The target is a Helitron helicase-like domain-containing protein from an unclassified Symploca, and its sequence may represent a single domain.

Target sequence: MDFSTNYSAFIVTLTYLEGGLSLEEKVSLRSVPRPGDLITCLVSNFVKHFEVRCVEHFAKFNNYTERSEAGGLHIHAALISAQQRQEKLRLI

Starting minibinder sequence: NNNFGETKEERMKRGMDRRGRRIYRDGLDAVRLIKILLAAGKKPDAPVKEIRDLLKQVKVVLGSPYLSEDVREHLKAIRAEMEKALEEVRKAQ

Predicted structure:
Amino acid sequence: MDFSTNYSAFIVTLTYLEGGLSLEEKVSLRSVPRPGDLITCLVSNFVKHFEVRCVEHFAKFNNYTERSEAGGLHIHAALISAQQRQEKLRLI
Amino acid sequence: NNNFGETKEERMKRGMDRRGRRIYRDGLDAVRLIKILLAAGKKPDAPVKEIRDLLKQVKVVLGSPYLSEDVREHLKAIRAEMEKALEEVRKAQ
């Protein structure tokens, strides 16, 4: 059964530092995250965990409609360990 | 003057840096996977094949005049790590 038409997803650019170099990954999310939100995804062959630091929205002007339109989204996040993720998810 | 387009040179610089960053990420992960598989007593055939391909790509990208200094230095570092990982595999066999 194909349910793909009954949900939405955003393809966004996830930017993070590893080894001192800024790296990018395309990810599909159900909604735009907020600073402090956690993201877990597969990068290459490893599950990686992230804490969102900043959500950068891009707007562009459409010369034909003469209106500002939504552009891309860049999620700037910190790479965190599985232990750090567990600590942030701990409930009282 | 209002310049809306990306020049050919700017496109080459952006593209080469993006390619280099992807190679760096893939190299980091392949080296890590080799270490994990060797510690588990398993043959790391897939990441070895990937590293050999990445090393060919590193040679091409490092030859480009468009590559930024930061990415260039990271590629040199990951090349050394990938070569070290291949030697570890040879010693384990």
């Amino acid at each position: 059964m194909d349910f793909s038409t009954n949900y939405s997803a955003f393809i966004v650019t996830l930017t993070y530092l590893e080894g001192g170099l800024s790296l990018e990954e395309k990810v599909s999310l159900r909604s735009v995250p907020r600073p402090g939100d956690l993201i877990t995804c597969l990068v290459s062959n490893f599950v990686k965990h992230f804490e969102v630091r900043c959500v950068e929205h891009f707007a562009k002007f459409n010369n034909y409609t003469e209106r500002s339109e939504a552009g891309g989204l860049h999620i700037h996040a910190a790479l965190i360990s599985a232990q750090q993720r567990q600590e942030k998810l701990r409930l009282i | 003057n209002n310049n809306f387009g990306e020049t050919k040179e700017e496109r080459m610089k952006r593209g080469m840096d993006r390619r280099g960053r992807r190679i760096y990420r893939d190299g980091l992960d392949a080296v890590r996977l080799i270490k994990i598989l060797l510690a588990a007593g398993k043959k790391p055939d897939a990441p070895v094949k990937e590293i050999r391909d990445l090393l060919k790509q590193v040679k091409v990208v490092l030859g480009s005049p468009y590559l930024s200094e930061d990415v260039r230095e990271h590629l040199k570092a990951i090349r050394a790590e990938m070569e070290k990982a291949l030697e570890e595999v040879r010693k384990a066999q």

All structures here are computed rather than measured, so every effect on binding is a prediction.

When introduced into the starting binder, Tyr24→His is predicted to impair binding. Tyr24, on the binder's first helix, rests against target Leu21, whereas the mutant has no reliable placement on the target. The smaller, more polar histidine may cover the leucine less well in this setting. The starting design remains the incumbent.

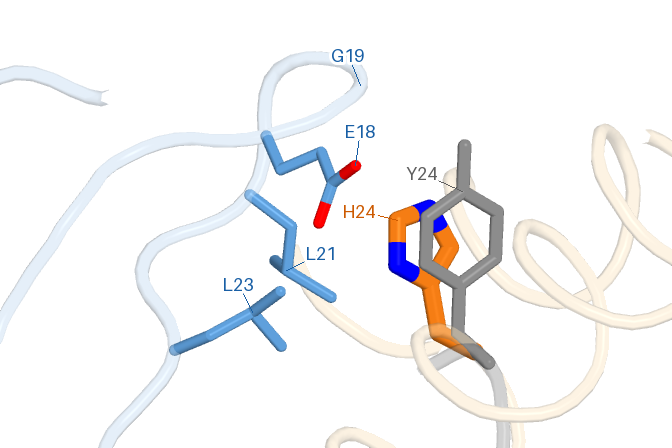
Binder Tyr24→His near target Glu18, Gly19, Leu21 and Leu23, with the old side chain gray, the new one orange and target residues blue. Throughout, dashed lines are the polar contacts of just the one model drawn; some don't hold up in repeat predictions, and the text doesn't count them.

Checked in silico, Glu83→Ile looks like a wash. This position on the third helix makes no lasting contact with the target as either residue, so trading a charge for a hydrocarbon offers the interface nothing directly. The change is set aside.

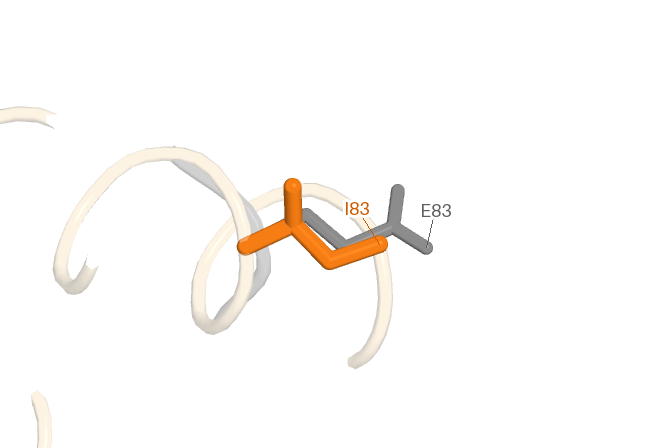
Binder Glu83→Ile, with no target residue close enough to draw.

Modeling suggests that Asp29→Glu loosens binding relative to the incumbent. Asp29, on the first helix, hydrogen-bonds to target Ser44, packs against Ser44 and Phe46, and forms a salt bridge with Lys48, all while lying near the like-charged Glu18. The mutant cannot be positioned with confidence. Glutamate keeps the charge but adds a methylene, which may carry the carboxylate past its partners. Asp29 stays.

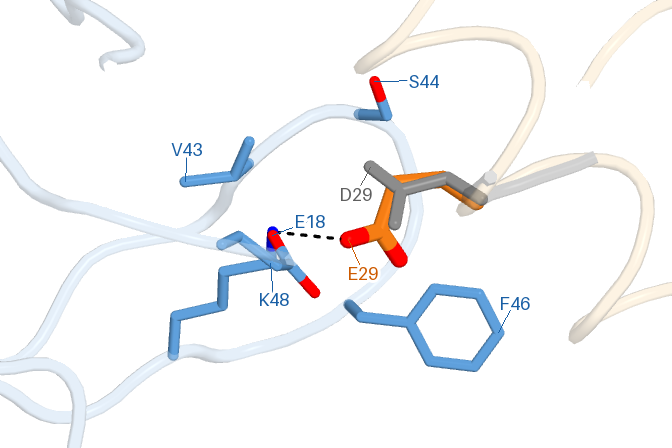
Binder Asp29→Glu beside target Glu18, Ser44, Phe46 and Lys48.

Arg21→Thr is worth a look, because it is predicted to weaken binding. Binder Arg21, on the first helix, lies against target Leu21 and hydrogen-bonds to the backbone of Ser22. With threonine, no dependable complex emerges. Its branch close to the backbone is unfavorable in helices and may fit poorly here. The incumbent stands.

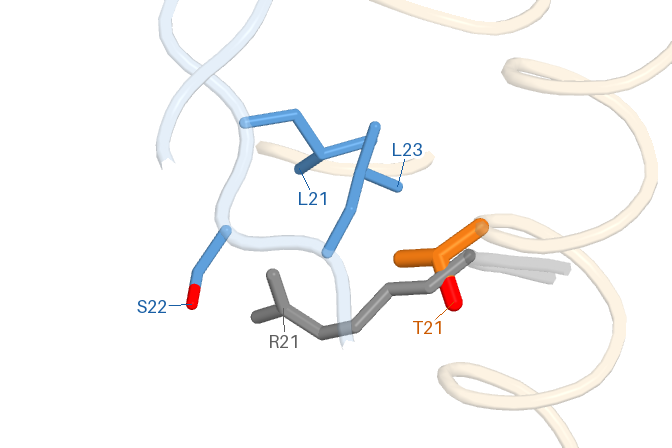
Binder Arg21→Thr beside target Leu21, Ser22 and Leu23.

Arg25→Asn/Val71→Lys is evaluated next, and the computed verdict is unfavorable. Arg25, on the first helix, uses both parts of its side chain, packing against target Leu23 and Val43 and pairing its charge with Glu25. Val71, on the third helix, only grazes target Leu21. The mutant's placement is uncertain. Asparagine's lack of length and charge is a plausible cause, but the changes are not separated, and neither is kept.

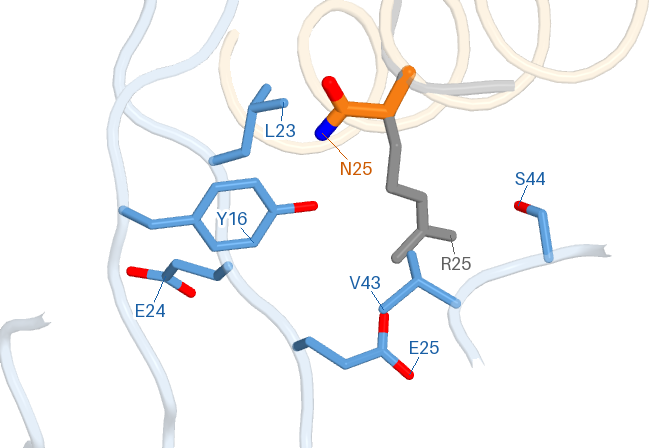
Binder Arg25→Asn, laid onto the earlier design's pose, near target Leu23, Glu25 and Val43.

Introducing Leu28→Thr/Arg32→Tyr impairs predicted binding. In the incumbent's first helix, Leu28 packs against target Glu18, while Arg32 forms a salt bridge with that glutamate and leans on Phe46, close to the like-charged Lys48. The mutant finds no convincing position. Threonine offers less packing surface and tyrosine cannot supply the salt bridge, so either could contribute. Both are dropped.

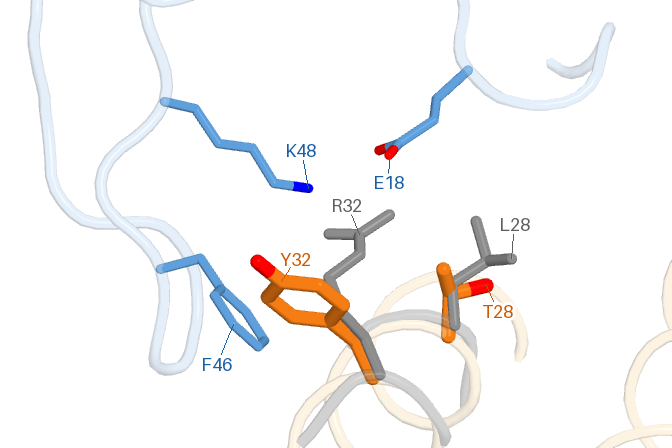
Binder Leu28→Thr/Arg32→Tyr, laid onto the earlier design's pose, near target Glu18, Phe46 and Lys48.

Tested in silico, Arg21→Asp/Arg25→Tyr/Ile36→Phe looks like a downgrade. These first-helix positions span the site, from Arg21 on target Leu21, through Arg25 at Glu25, to Ile36 on Phe46. No trustworthy arrangement is found for the mutant. It removes positive charge facing an acidic stretch of the target and puts a bulkier group by Phe46, though the blame cannot be apportioned. The incumbent is unchanged.

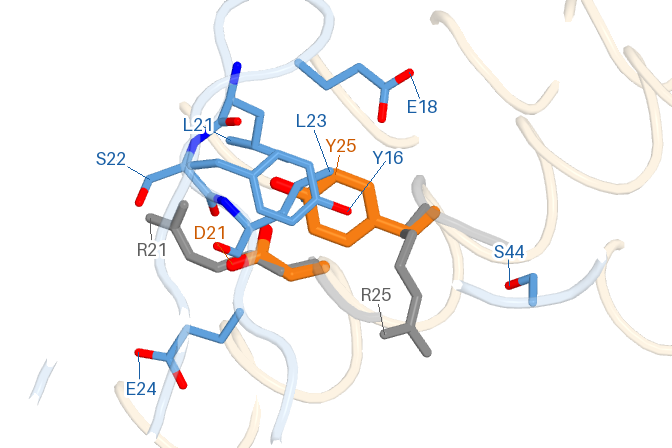
Binder Arg21→Asp and Arg25→Tyr, laid onto the earlier design's pose, near target Leu21, Ser22, Leu23 and Glu24.

The calculation suggests that Arg32→Lys/Leu33→Pro/Asp70→Arg binds less tightly than the incumbent. Beforehand, Arg32 engages target Glu18 and Phe46, Leu33 packs against Asn45 and Phe46, and Asp70, on the third helix, brushes Leu21. Afterward, the binder has no settled placement. Proline lacks a backbone NH and could distort the first helix, making it a reasonable but unproven suspect. None of the changes is retained.

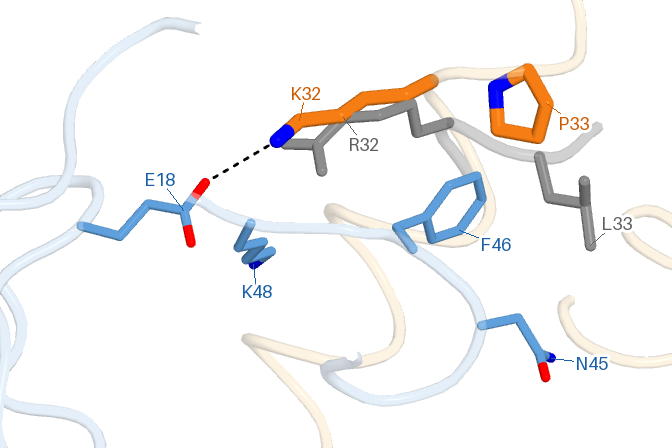
Binder Arg32→Lys and Leu33→Pro near target Glu18, Asn45, Phe46 and Lys48.

Arg21→Gln/Asp29→Asn merits a look, because it lowers predicted affinity. Again the mutant cannot be placed reliably. Asparagine has about the size of Asp29 but cannot form its salt bridge with target Lys48, and glutamine may not reproduce Arg21's bond to the target Ser22 backbone. Together with Asp29→Glu, this is consistent with position 29 needing both short reach and negative charge, although the second change clouds the inference. The starting design is still the incumbent.

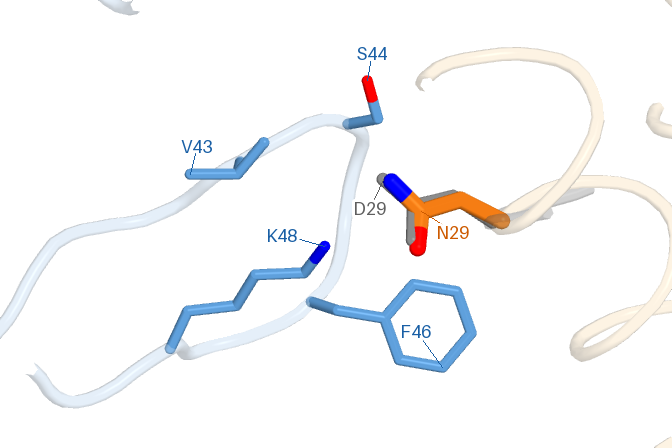
Binder Asp29→Asn beside target Val43, Ser44, Phe46 and Lys48.

For Arg21→Ser/Glu50→Gln, the computed call is favorable. Ser21 still packs against target Leu21 but gives up the bond to Ser22. On the second helix, Gln50 lightly touches target Asn45, where Glu50 had no regular contact. Elsewhere, binder Arg25 gains a hydrogen bond to target Tyr16, binder Asp26 loses its bond to Ser44, and binder Arg32 no longer sits by the like-charged Lys48. A small, unbranched residue at 21 may let the helix settle differently, but neither change can claim the gain alone. This mutant becomes the incumbent.

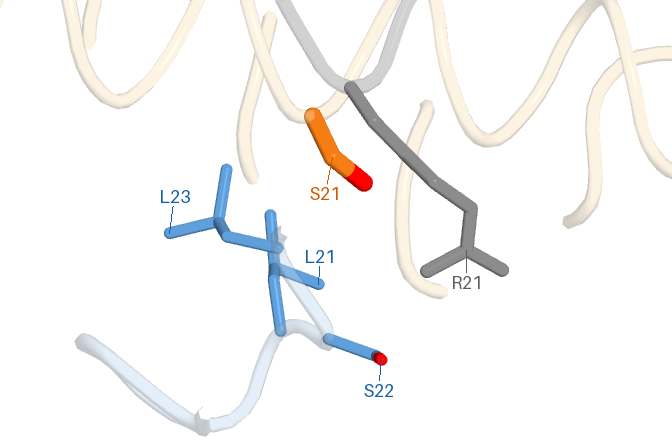
Binder Arg21→Ser beside target Leu21, Ser22 and Leu23.

In this new binder, Val48→Ala has essentially no predicted effect on binding. Neither residue at this second-helix position keeps in contact with the target, and the smaller side chain is apparently tolerated. Val48 is retained.

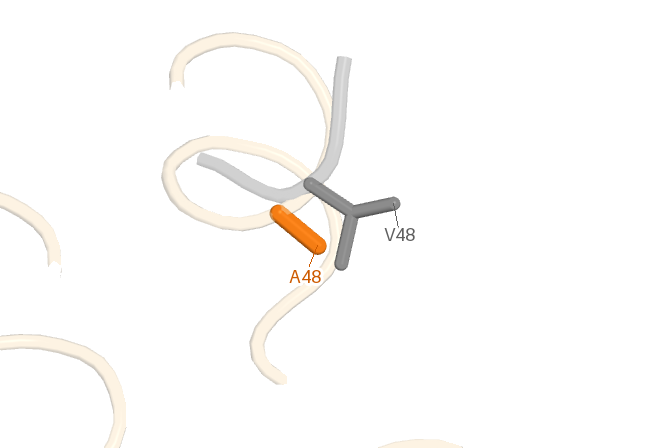
Binder Val48→Ala, with no target residue within drawing range.

Checked computationally, Asp70→Lys looks like an upgrade. Asp70 only skims target Gly20 and Leu21, whereas Lys70 hydrogen-bonds to the Gly20 backbone and packs against Leu21. Lysine seems suited to this loop edge, since its long hydrocarbon stem can lie on the leucine while its amino group reaches a backbone carbonyl. The change joins the incumbent.

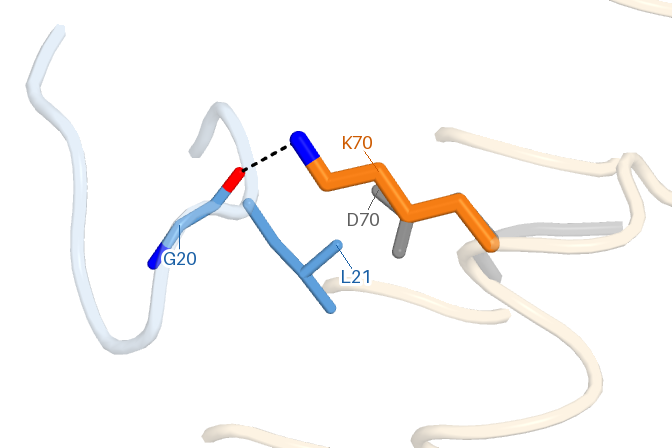
Binder Asp70→Lys beside target Gly20 and Leu21.

The modeled complex suggests that Tyr24→His, made now on this incumbent, leaves binding about the same. His24 preserves the packing against target Leu21 and also touches Gly19. The same change was unfavorable in the starting design, so the changes adopted since then appear to make the interface less dependent on tyrosine. Tyr24 stays in the incumbent.

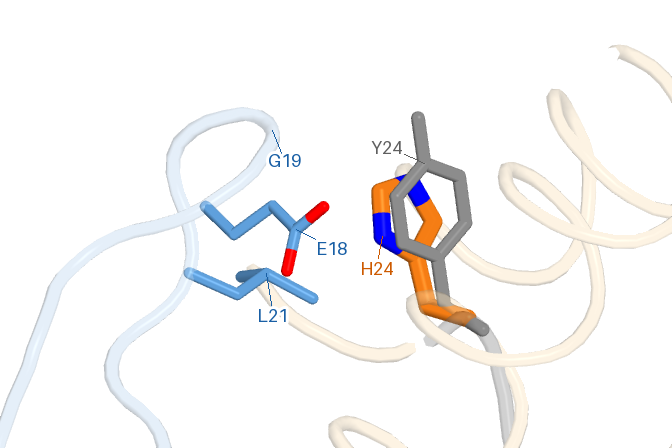
Binder Tyr24→His near target Glu18, Gly19 and Leu21.

Tyr24→His/Ala77→Pro/Glu83→Ile deserves a look, because it improves predicted binding. His24 again lies against target Gly19 and Leu21, while third-helix positions 77 and 83 have no sustained target contact before or after. His24 alone was neutral on this incumbent, as Ile83 was on the starting design, which points to Pro77 or to the combination. Proline might reshape the third helix, but the contacts do not explain the gain. All three changes are carried forward.

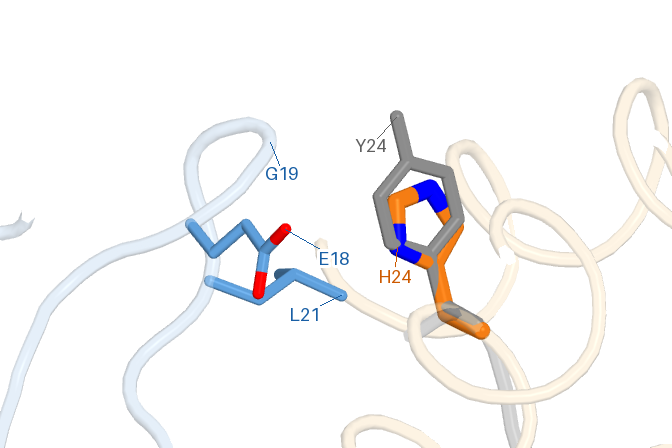
Binder Tyr24→His, as part of the triple mutant, near target Glu18, Gly19 and Leu21.

Ile78→Asn is evaluated, and the prediction is strongly unfavorable. Ile78, on the third helix, has no steady contact with the target, yet the mutant loses any reliable placement. The effect is presumably indirect: if this side chain faces the binder's interior, a polar amide could disturb the packing that supports the binding helices. The change is rejected.

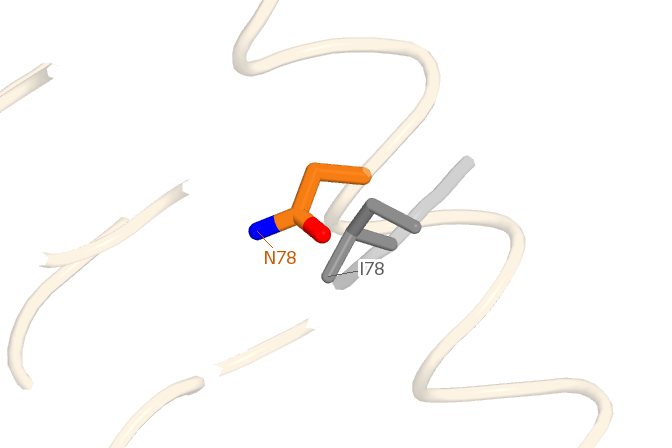
Binder Ile78→Asn, with no target residue near enough to show.

When introduced into the incumbent, Asn1→Glu makes no real difference to predicted binding. Asn1, in the terminal loop, has no persistent partner, whereas Glu1 forms a salt bridge with target Lys26 and a backbone hydrogen bond to target His74. Contacts made by a flexible end may repay little more than the cost of holding it still. Asn1 remains.

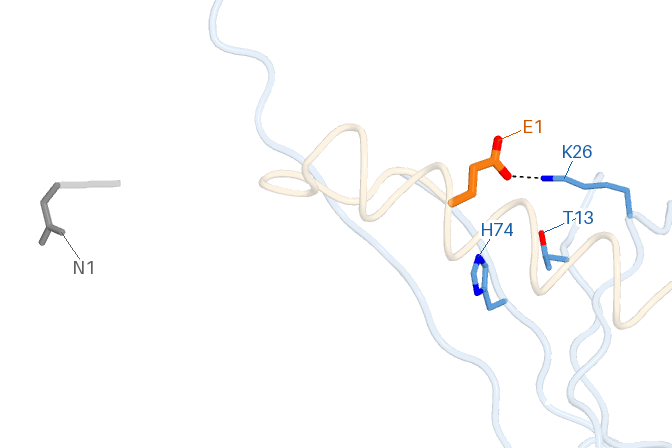
Binder Asn1→Glu, with the old binder laid onto the new pose, near target Thr13, Lys26 and His74.

In silico, Arg18→Leu/Ser21→Gly looks like a step down. On the first helix, Arg18 forms a salt bridge with target Glu24, which Leu18 replaces with packing along Ser22, Leu23 and Glu24. Gly21 makes only glancing contact where Ser21 packed against target Leu21. Binder Arg22 also loses its bond to the Glu24 backbone and its salt bridge with Glu25, and binder Leu33 leaves Phe46. The new packing seems a poor exchange for charge pairing, and glycine may loosen the helix too. Neither change is kept.

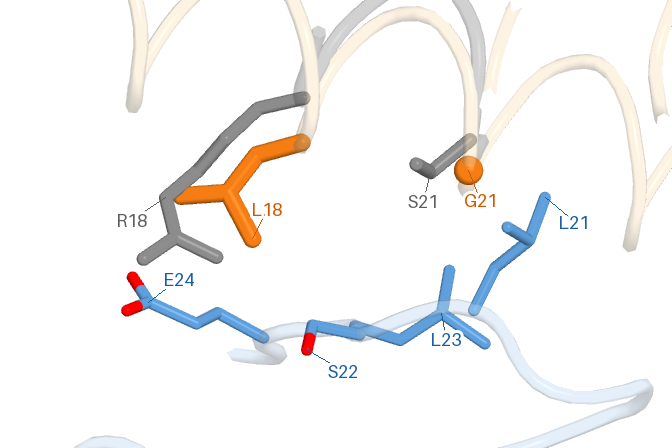
Binder Arg18→Leu/Ser21→Gly beside target Leu21, Ser22, Leu23 and Glu24.

The model suggests that Ile78→Ala tightens binding relative to the incumbent. Alanine, like isoleucine, stays clear of the target, and binder Leu33 actually loses its packing against Phe46, so the contacts do not account for the gain. Alanine is small, nonpolar and helix-favoring, and it may let the binder's helices settle in a way that polar asparagine cannot. This mutant becomes the incumbent.

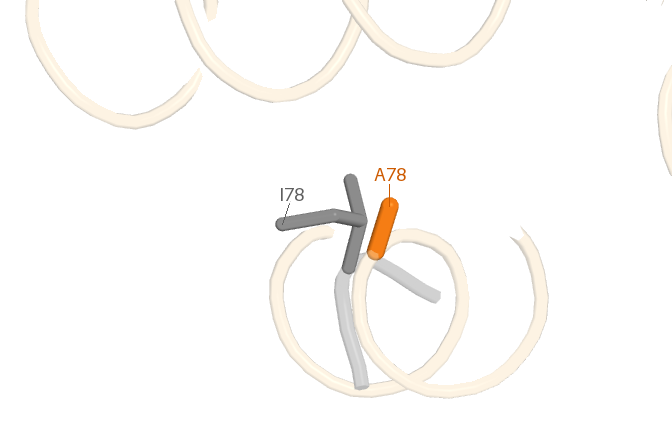
Binder Ile78→Ala, with no target residue close enough to appear.

Arg32→Glu/Leu33→Pro is worth examining, because it sharply reduces predicted binding. In the incumbent, Arg32 rests on target Phe46 and Leu33 on Asn45, but neither replacement holds on to the target. Binder Ile36 also leaves Phe46, and Asp29 loses its hydrogen bond and packing with Ser44. New contacts from binder Ser21 to target Leu23 and from binder Arg25 to Ser44 do not compensate. Proline may bend the helix, and glutamate may be repelled by target Glu18, but the effects are not separated. Both changes are discarded.

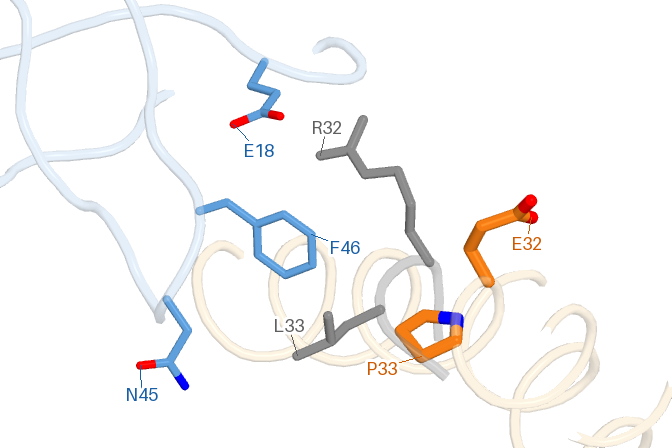
Binder Arg32→Glu/Leu33→Pro near target Glu18, Asn45 and Phe46.

The best design overall is therefore the incumbent carrying Arg21→Ser/Tyr24→His/Glu50→Gln/Asp70→Lys/Ala77→Pro/Ile78→Ala/Glu83→Ile. It is predicted to bind far better than the starting design, with a confidently modeled interface.

Final sequence: NNNFGETKEERMKRGMDRRGSRIHRDGLDAVRLIKILLAAGKKPDAPVKQIRDLLKQVKVVLGSPYLSEKVREHLKPARAEMIKALEEVRKAQ

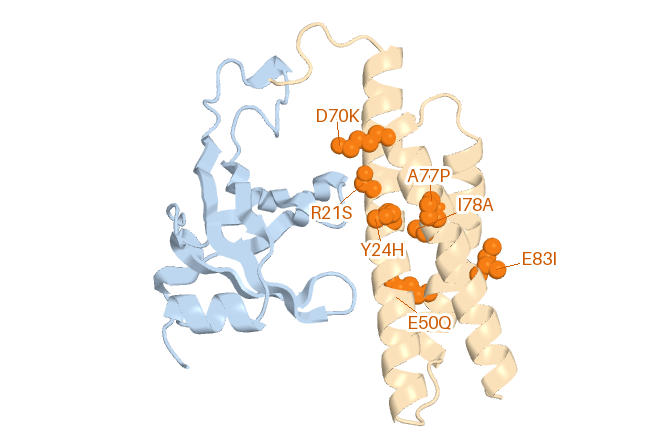
The whole final complex, with the target pale blue, the binder pale orange and side chains that differ from the start as orange spheres.

Against this target, the predictions favor a first helix that supplies most of the interface. At one end, it needs long, positive side chains: binder Arg18 pairs with target Glu24, and Arg22 and Arg25 with Glu25, while Arg25 also packs against Leu23 and Val43 and bonds to Tyr16. In the middle, short acidic residues suit the site, with binder Asp26 and Asp29 bonding to target Ser44 and Asp29 pairing with Lys48. At the other end, side chains with hydrocarbon surface, binder Arg32, Leu33 and Ile36, cover target Asn45 and Phe46, and Gln50 on the second helix adds a hydrogen bond to Asn45.

Target Leu21 is best enclosed, in these models, by a small Ser21, a ring at 24, and the third helix's Lys70 and His74. Binder His74 also bonds to the target Gly19 backbone, although Lys70's bond to Gly20 is absent from the final model. Behind the interface, a small nonpolar residue is favored at binder position 78.

The predictions argue against glutamate at binder position 29, threonine at 21 and asparagine at 78. Less directly, since these changes came in combinations, they also argue against proline at 33, glycine at 21, and removing the positive charge at 18, 25 or 32.